Mutating a nanobody against a Bacillales ribokinase

The target is ribokinase from Bacillales.

Target sequence: MNAEGQNTIYVYGGANMTMTPEDVINAKDAIINADFVVAQLEVPIPAIISAFEIAKAHGVTTVLNPAPAKALPNELLSLIDIIVPNETEAELLSGIKVTNEQSMKDNANYFLSLGIKTVLITLGKQGTYFATKNQSQHIEAYKVNAIDTTAAGDTFIGAFVSRLNKSQDNLADAIDFGNKASSLTVQKHGAQASIPLLEEVNQV

Starting nanobody, numbered sequentially rather than by an antibody scheme: QVQLQESGGGLVQAGGSLRLSCAASGNISSFDRLGWYRQAPGKEREFVAGIQGGGTNYADSVKGRFTISRDNAKNTVYLQMNSLKPEDTAVYYCAATDFSRKAIYWGQGTQVTVSS

All structures and binding outcomes here are computational predictions, not laboratory measurements.

The first variant changed the binder's Asn57 to Gly, in CDR2, and predicted affinity decreased. Asn57 had rested against the target's Leu114, which glycine, lacking a side chain, hardly reached. The starting design was kept.

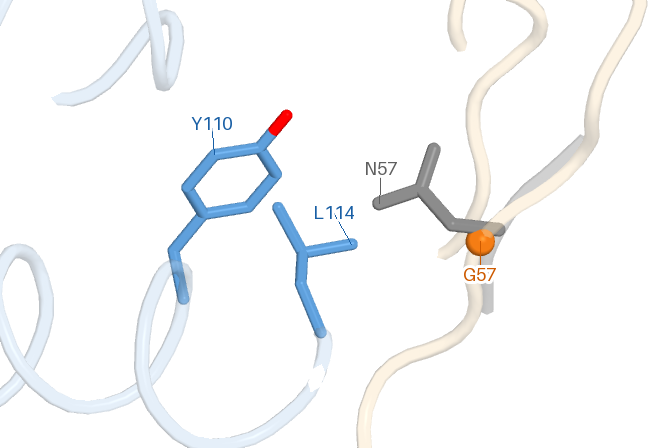
Asn57 to Gly near target Tyr110 and Leu114, with the old side chain gray, the new one orange and target residues blue. In every panel, a dashed line is a polar contact in that particular model; the description keeps to bonds found in a majority of the models.

Mutating Asn57 to His and, in CDR3, Phe99 to Tyr increased predicted affinity. Histidine maintained the contact with target Leu114, while tyrosine, like phenylalanine, lay against target Ala69, Lys70, Ala71, Leu92 and Leu93. The larger ring at 57 may have covered the leucine better, but neither mutation was tested alone. This became the best design so far.

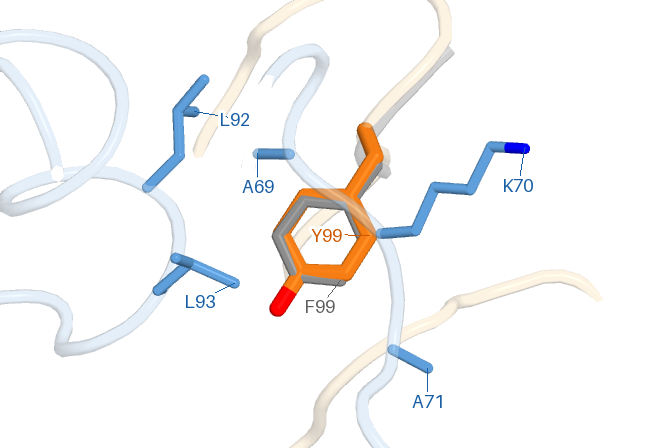
Phe99 to Tyr beside target Ala69, Lys70, Ala71, Leu92 and Leu93.

With Gly55 to Arg in CDR2 and Tyr99 to Asp, predicted affinity was far lower, and the binder could not be placed reliably. Gly55 had only grazed target Asn74, whereas Tyr99 had covered a largely nonpolar patch, probably a poor setting for a small, charged aspartate. Both mutations were dropped.

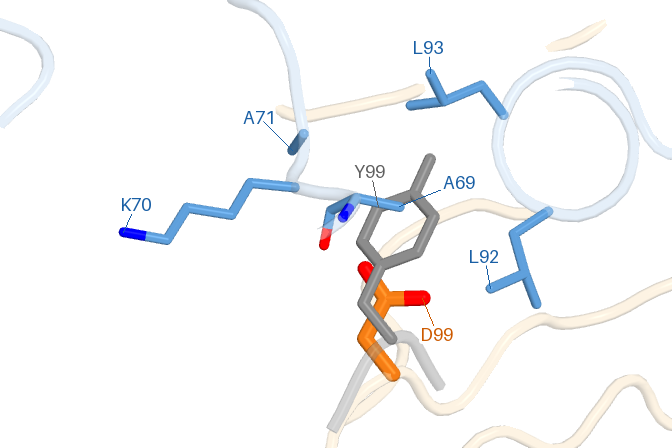
Tyr99 to Asp, overlaid on the earlier pose, near target Ala69, Lys70, Ala71, Leu92 and Leu93.

Combining Arg33 to Leu in CDR1 with Thr97 to Met and Ile104 to His in CDR3 had a strongly negative predicted effect. No dependable binding mode emerged. Arg33 had hydrogen-bonded to target Tyr110 and the backbone of Leu93 and Ser94, which leucine's side chain cannot do. Ile104 had leaned on target Glu91 and Leu92, and Thr97 had just brushed Leu92. The cause could not be isolated, and none was kept.

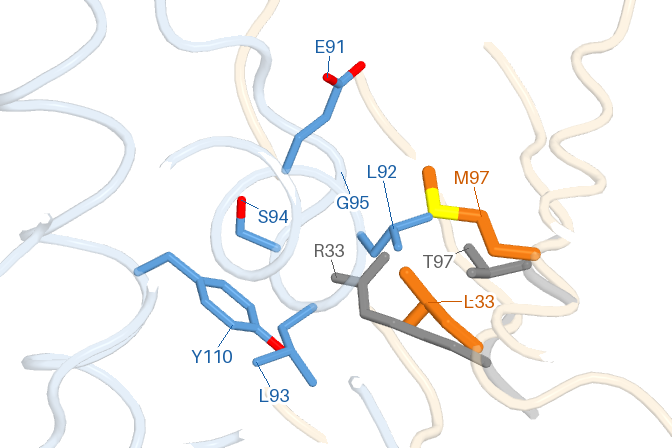
Arg33 to Leu and Thr97 to Met, overlaid on the earlier pose, near target Glu91 to Gly95 and Tyr110.

The variant carrying Arg33 to Lys alone was expected to be a stronger binder. Lysine kept the hydrogen bonds to target Tyr110 and the Leu93 backbone but gave up Ser94, and the binder's Ile104 lost touch with target Glu91. These losses do not explain the gain. Lys33 was carried forward.

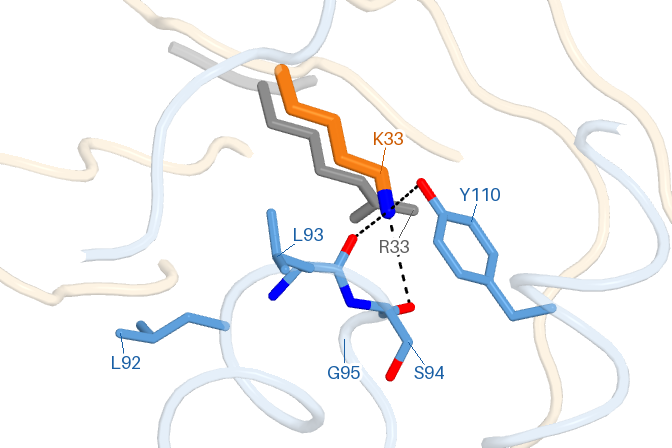
Arg33 to Lys beside target Leu92, Leu93, Ser94, Gly95 and Tyr110.

Changing Ile104 to Pro sharply decreased predicted affinity. Isoleucine had sat against target Leu92, but with proline the model settled on no trustworthy complex. Proline may have both removed that hydrophobic contact and distorted the backbone of CDR3. Ile104 stayed.

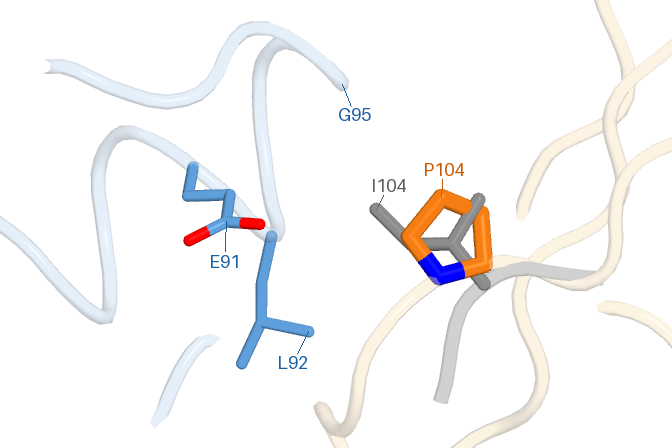
Ile104 to Pro, overlaid on the earlier pose, near target Glu91, Leu92 and Gly95.

His57 to Leu with Thr97 to Glu ranked far lower. His57 had contacted target Leu114 and hydrogen-bonded to Asn74. The binder now docked differently, with Leu57 against target Ile139 and Asp176, and Glu97 in a salt bridge with target Arg163. These new contacts apparently did not make up for the original ones, and the variant was discarded.

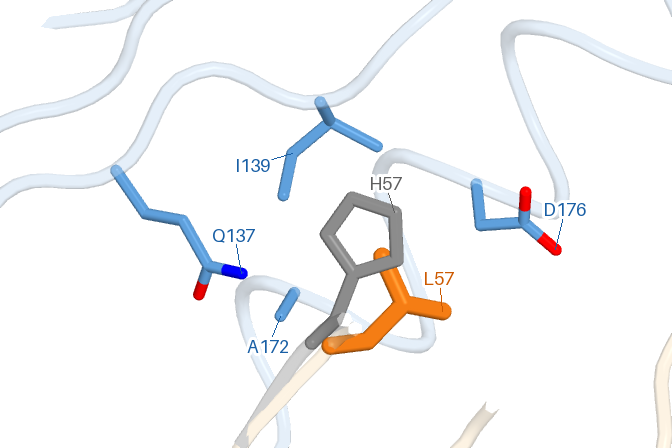
His57 to Leu, with the old binder overlaid on the new pose, near target Gln137, Ile139, Ala172 and Asp176.

For Ile104 to Val, predicted affinity was much lower. Valine, one carbon smaller, made no consistent contact where isoleucine had met target Leu92, and the binder's Lys33 no longer nestled against target Tyr110. Reach seems to matter here, so isoleucine was retained.

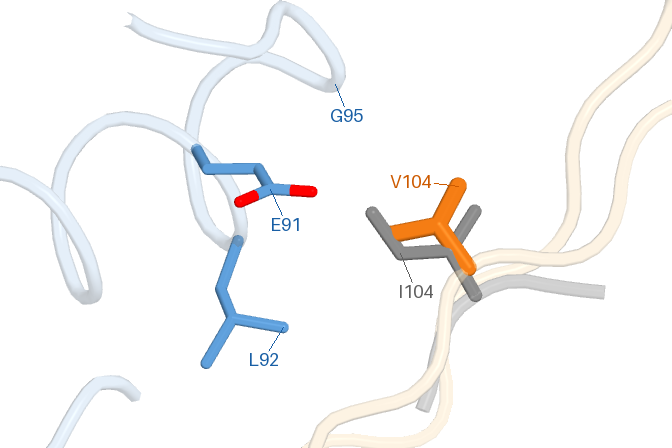
Ile104 to Val beside target Glu91, Leu92 and Gly95.

A variant with Lys33 to Arg, Tyr99 to Phe and, in CDR3, Lys102 to Gln was expected to be a weaker binder. Arg33 bonded to the backbone of target Leu92 and Leu93 but lacked lysine's contacts with Tyr110. Phe99 covered the same patch as tyrosine, and Gln102 stayed on target Leu92 while adding a bond to the Ala69 backbone. The binder's Asp32 gained contact with target Ala71, but its Gln52 lost that contact and its His57 lost the bond to target Asn74. The losses may have outweighed the gains, and the variant was set aside.

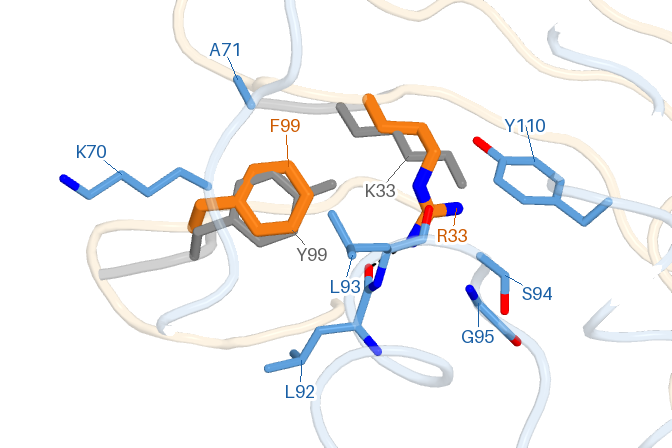
Tyr99 to Phe and Lys33 to Arg near target Lys70, Ala71, Leu92 to Gly95 and Tyr110.

With Lys33 to Asn, Tyr99 to Phe and, in CDR3, Ala103 to Arg, predicted affinity was higher. The short asparagine gave up lysine's hydrogen bonds, Phe99 held the same patch, and Arg103, like alanine, only skimmed target Leu92. The gains lay nearby: the binder's Gln52 left target Ala71 and bonded to Tyr110, its Asp32 met Ala71, and its Gly53 formed a backbone-to-backbone hydrogen bond with target Asn74. A smaller residue at 33 may have let the loops settle closer, though no single mutation can be credited. This became the best design so far.

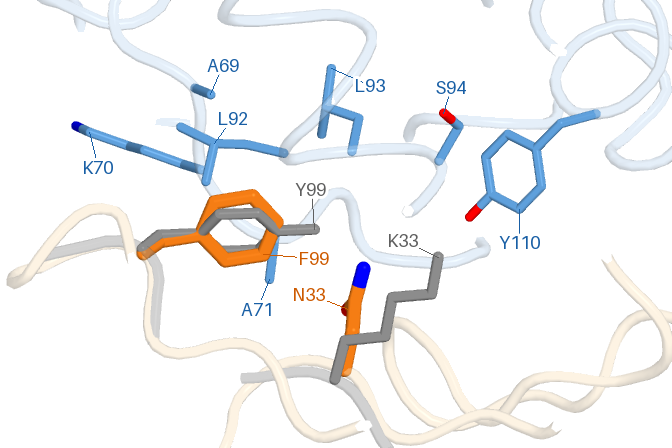
Tyr99 to Phe and Lys33 to Asn near target Ala69 to Ala71, Leu92 to Ser94 and Tyr110.

Predicted affinity decreased steeply with Gly53 to His, His57 to Leu and Tyr58 to Leu, all in CDR2. Leu57 extended its contacts from target Leu114 to Tyr110 and Ser113, but Leu58 lost tyrosine's faint touch on Ser113. His53 lost the backbone bond to target Asn74, although the binder's Gly54 made one instead. The loop may fit best with glycine at 53. None was adopted.

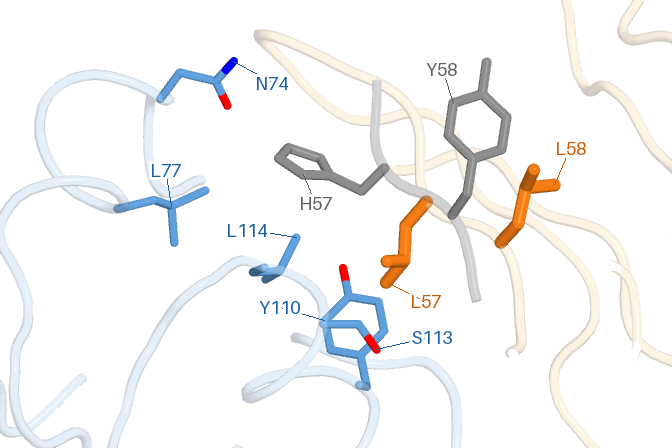
His57 to Leu and Tyr58 to Leu near target Asn74, Leu77, Tyr110, Ser113 and Leu114.

Gly55 to Val, Phe99 to Tyr and Ile104 to Leu together ranked far lower, leaving the binding mode uncertain. Tyrosine had been tolerated at 99, so likelier causes were added bulk near target Asn74 or a changed shape where Ile104 had met target Glu91, Leu92 and Gly95. The variant was dropped.

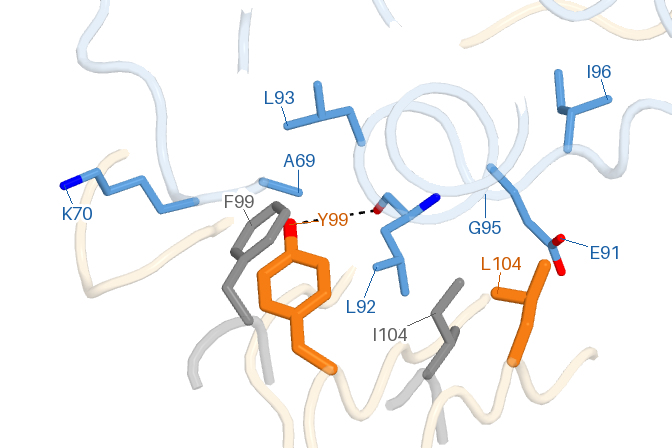
Phe99 to Tyr and Ile104 to Leu near target Ala69, Lys70, Glu91 to Leu93, Gly95 and Ile96.

Pairing Tyr58 to Arg with Ile104 to Leu had a negative predicted effect. Arg58 found no lasting partner, and Leu104 kept target Glu91 and Gly95 but lost Leu92, perhaps because leucine branches differently. A new hydrogen bond from the binder's framework Glu44 to target Asn100 did not compensate, and neither mutation was kept.

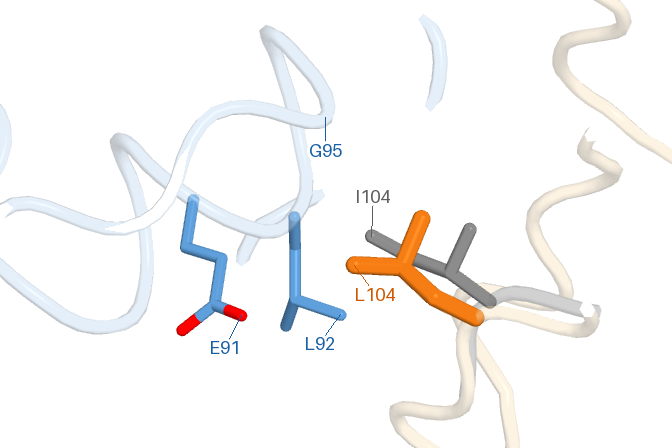
Ile104 to Leu beside target Glu91, Leu92 and Gly95.

On its own, Phe99 to Lys greatly decreased predicted affinity. The complex could no longer be modelled with confidence. A flexible, charged chain presumably could not replace a ring spanning the target's Ala69 to Ala71 loop, Leu92 and Leu93. Phe99 remained.

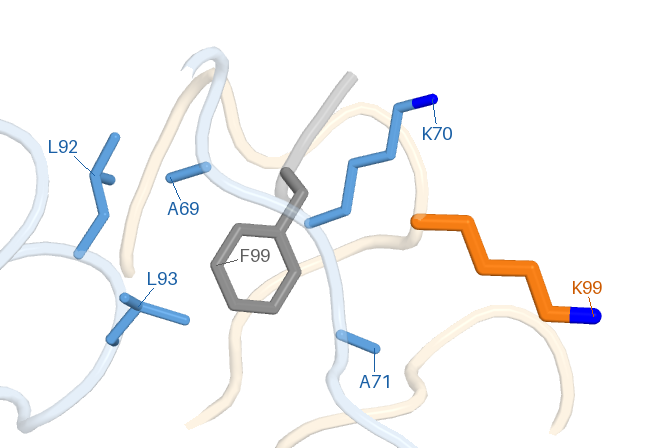
Phe99 to Lys, overlaid on the earlier pose, near target Ala69, Lys70, Ala71, Leu92 and Leu93.

The variant with Gly54 to Leu in CDR2, Phe99 to Thr and Lys102 to Val was expected to be a much weaker binder. Its placement was unreliable. It added bulk near target Asn74 and shortened side chains that had contacted target Leu92. Losing the ring at 99 was a plausible cause, though not an isolated one. It was discarded.

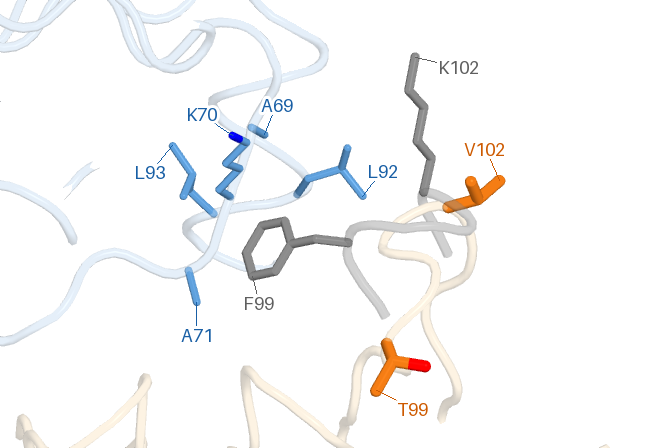
Phe99 to Thr and Lys102 to Val, overlaid on the earlier pose, near target Ala69 to Ala71, Leu92 and Leu93.

Gly53 to Ser, Gly55 to Asp and Ile104 to Leu left predicted affinity far lower. Asp55 gained a hydrogen bond to the backbone of target Asn74, but Ser53 lost glycine's bond there, and Leu104 touched only target Gly95. The new bond probably could not offset those losses, and the best design so far stood.

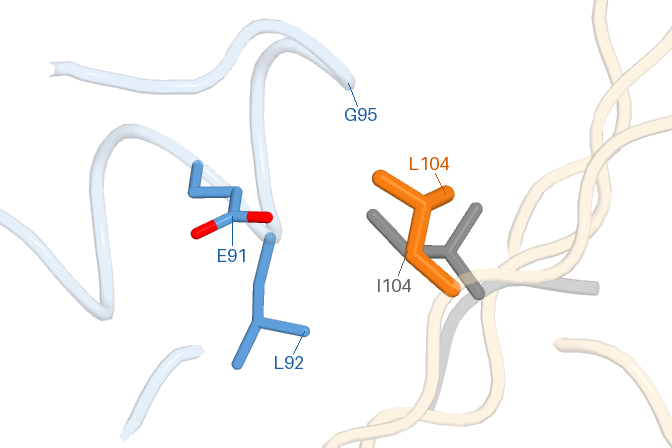
Ile104 to Leu near target Glu91, Leu92 and Gly95.

Mutating Gly53 to Phe, Phe99 to Leu and Lys102 to Tyr had a large negative predicted effect. Phe53 traded the bond with target Asn74 for contacts with Ala71, Leu72 and Leu93. Leu99 lost target Ala69 and Leu93, while Tyr102 kept Leu92, reached Thr88 and bonded to the Ala69 backbone. The added contacts seemingly mattered less than those given up, and the variant was not adopted.

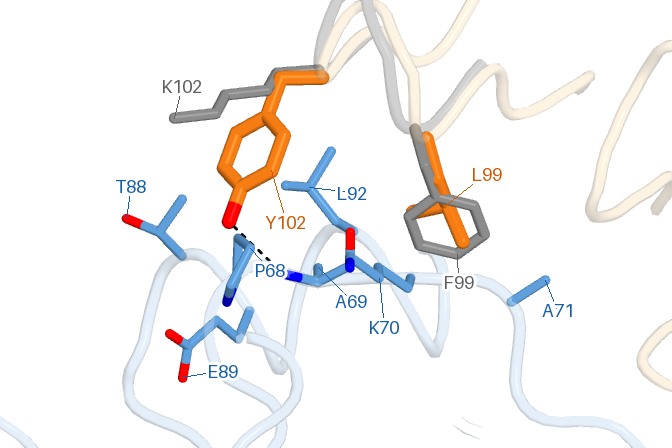
Phe99 to Leu and Lys102 to Tyr near target Pro68 to Ala71, Thr88, Glu89 and Leu92.

The best design overall differed from the start by Arg33 to Asn, Asn57 to His and Ala103 to Arg. Its predicted affinity was far higher, and its interface was modelled with confidence.

Final sequence: QVQLQESGGGLVQAGGSLRLSCAASGNISSFDNLGWYRQAPGKEREFVAGIQGGGTHYADSVKGRFTISRDNAKNTVYLQMNSLKPEDTAVYYCAATDFSRKRIYWGQGTQVTVSS

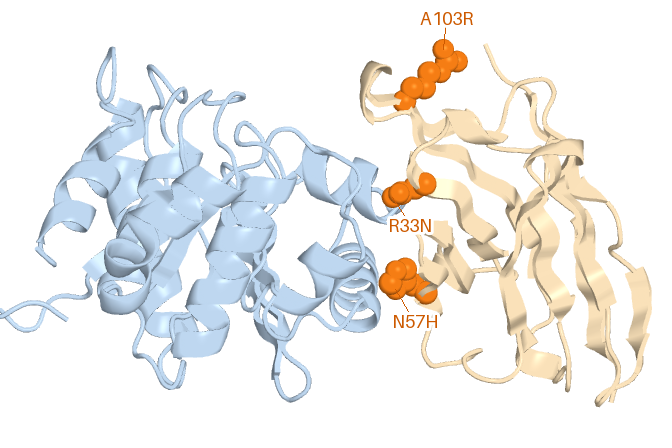
The final complex, with the target pale blue, the binder pale orange and side chains that differ from the start as orange spheres.

For this target, the predictions favored an aromatic ring at binder position 99, over the target's Ala69 to Ala71 loop, Leu92 and Leu93, and isoleucine at 104, with Lys102 also on target Leu92. In CDR2 they favored His57 against target Leu114, Gln52 bonded to target Tyr110, and Gly53 bonded to the backbone of target Asn74. The unmutated framework residues Tyr37 and Phe47 supported the interface at target Ser94, Gly95 and Tyr110. At 33, lysine ranked above arginine, and the best design managed with a short asparagine. The predictions argued against charge at 99, proline or valine at 104, and glycine at 57. Replacing the glycines at 53 to 55 also looked unfavorable, although those mutations were only tested alongside others.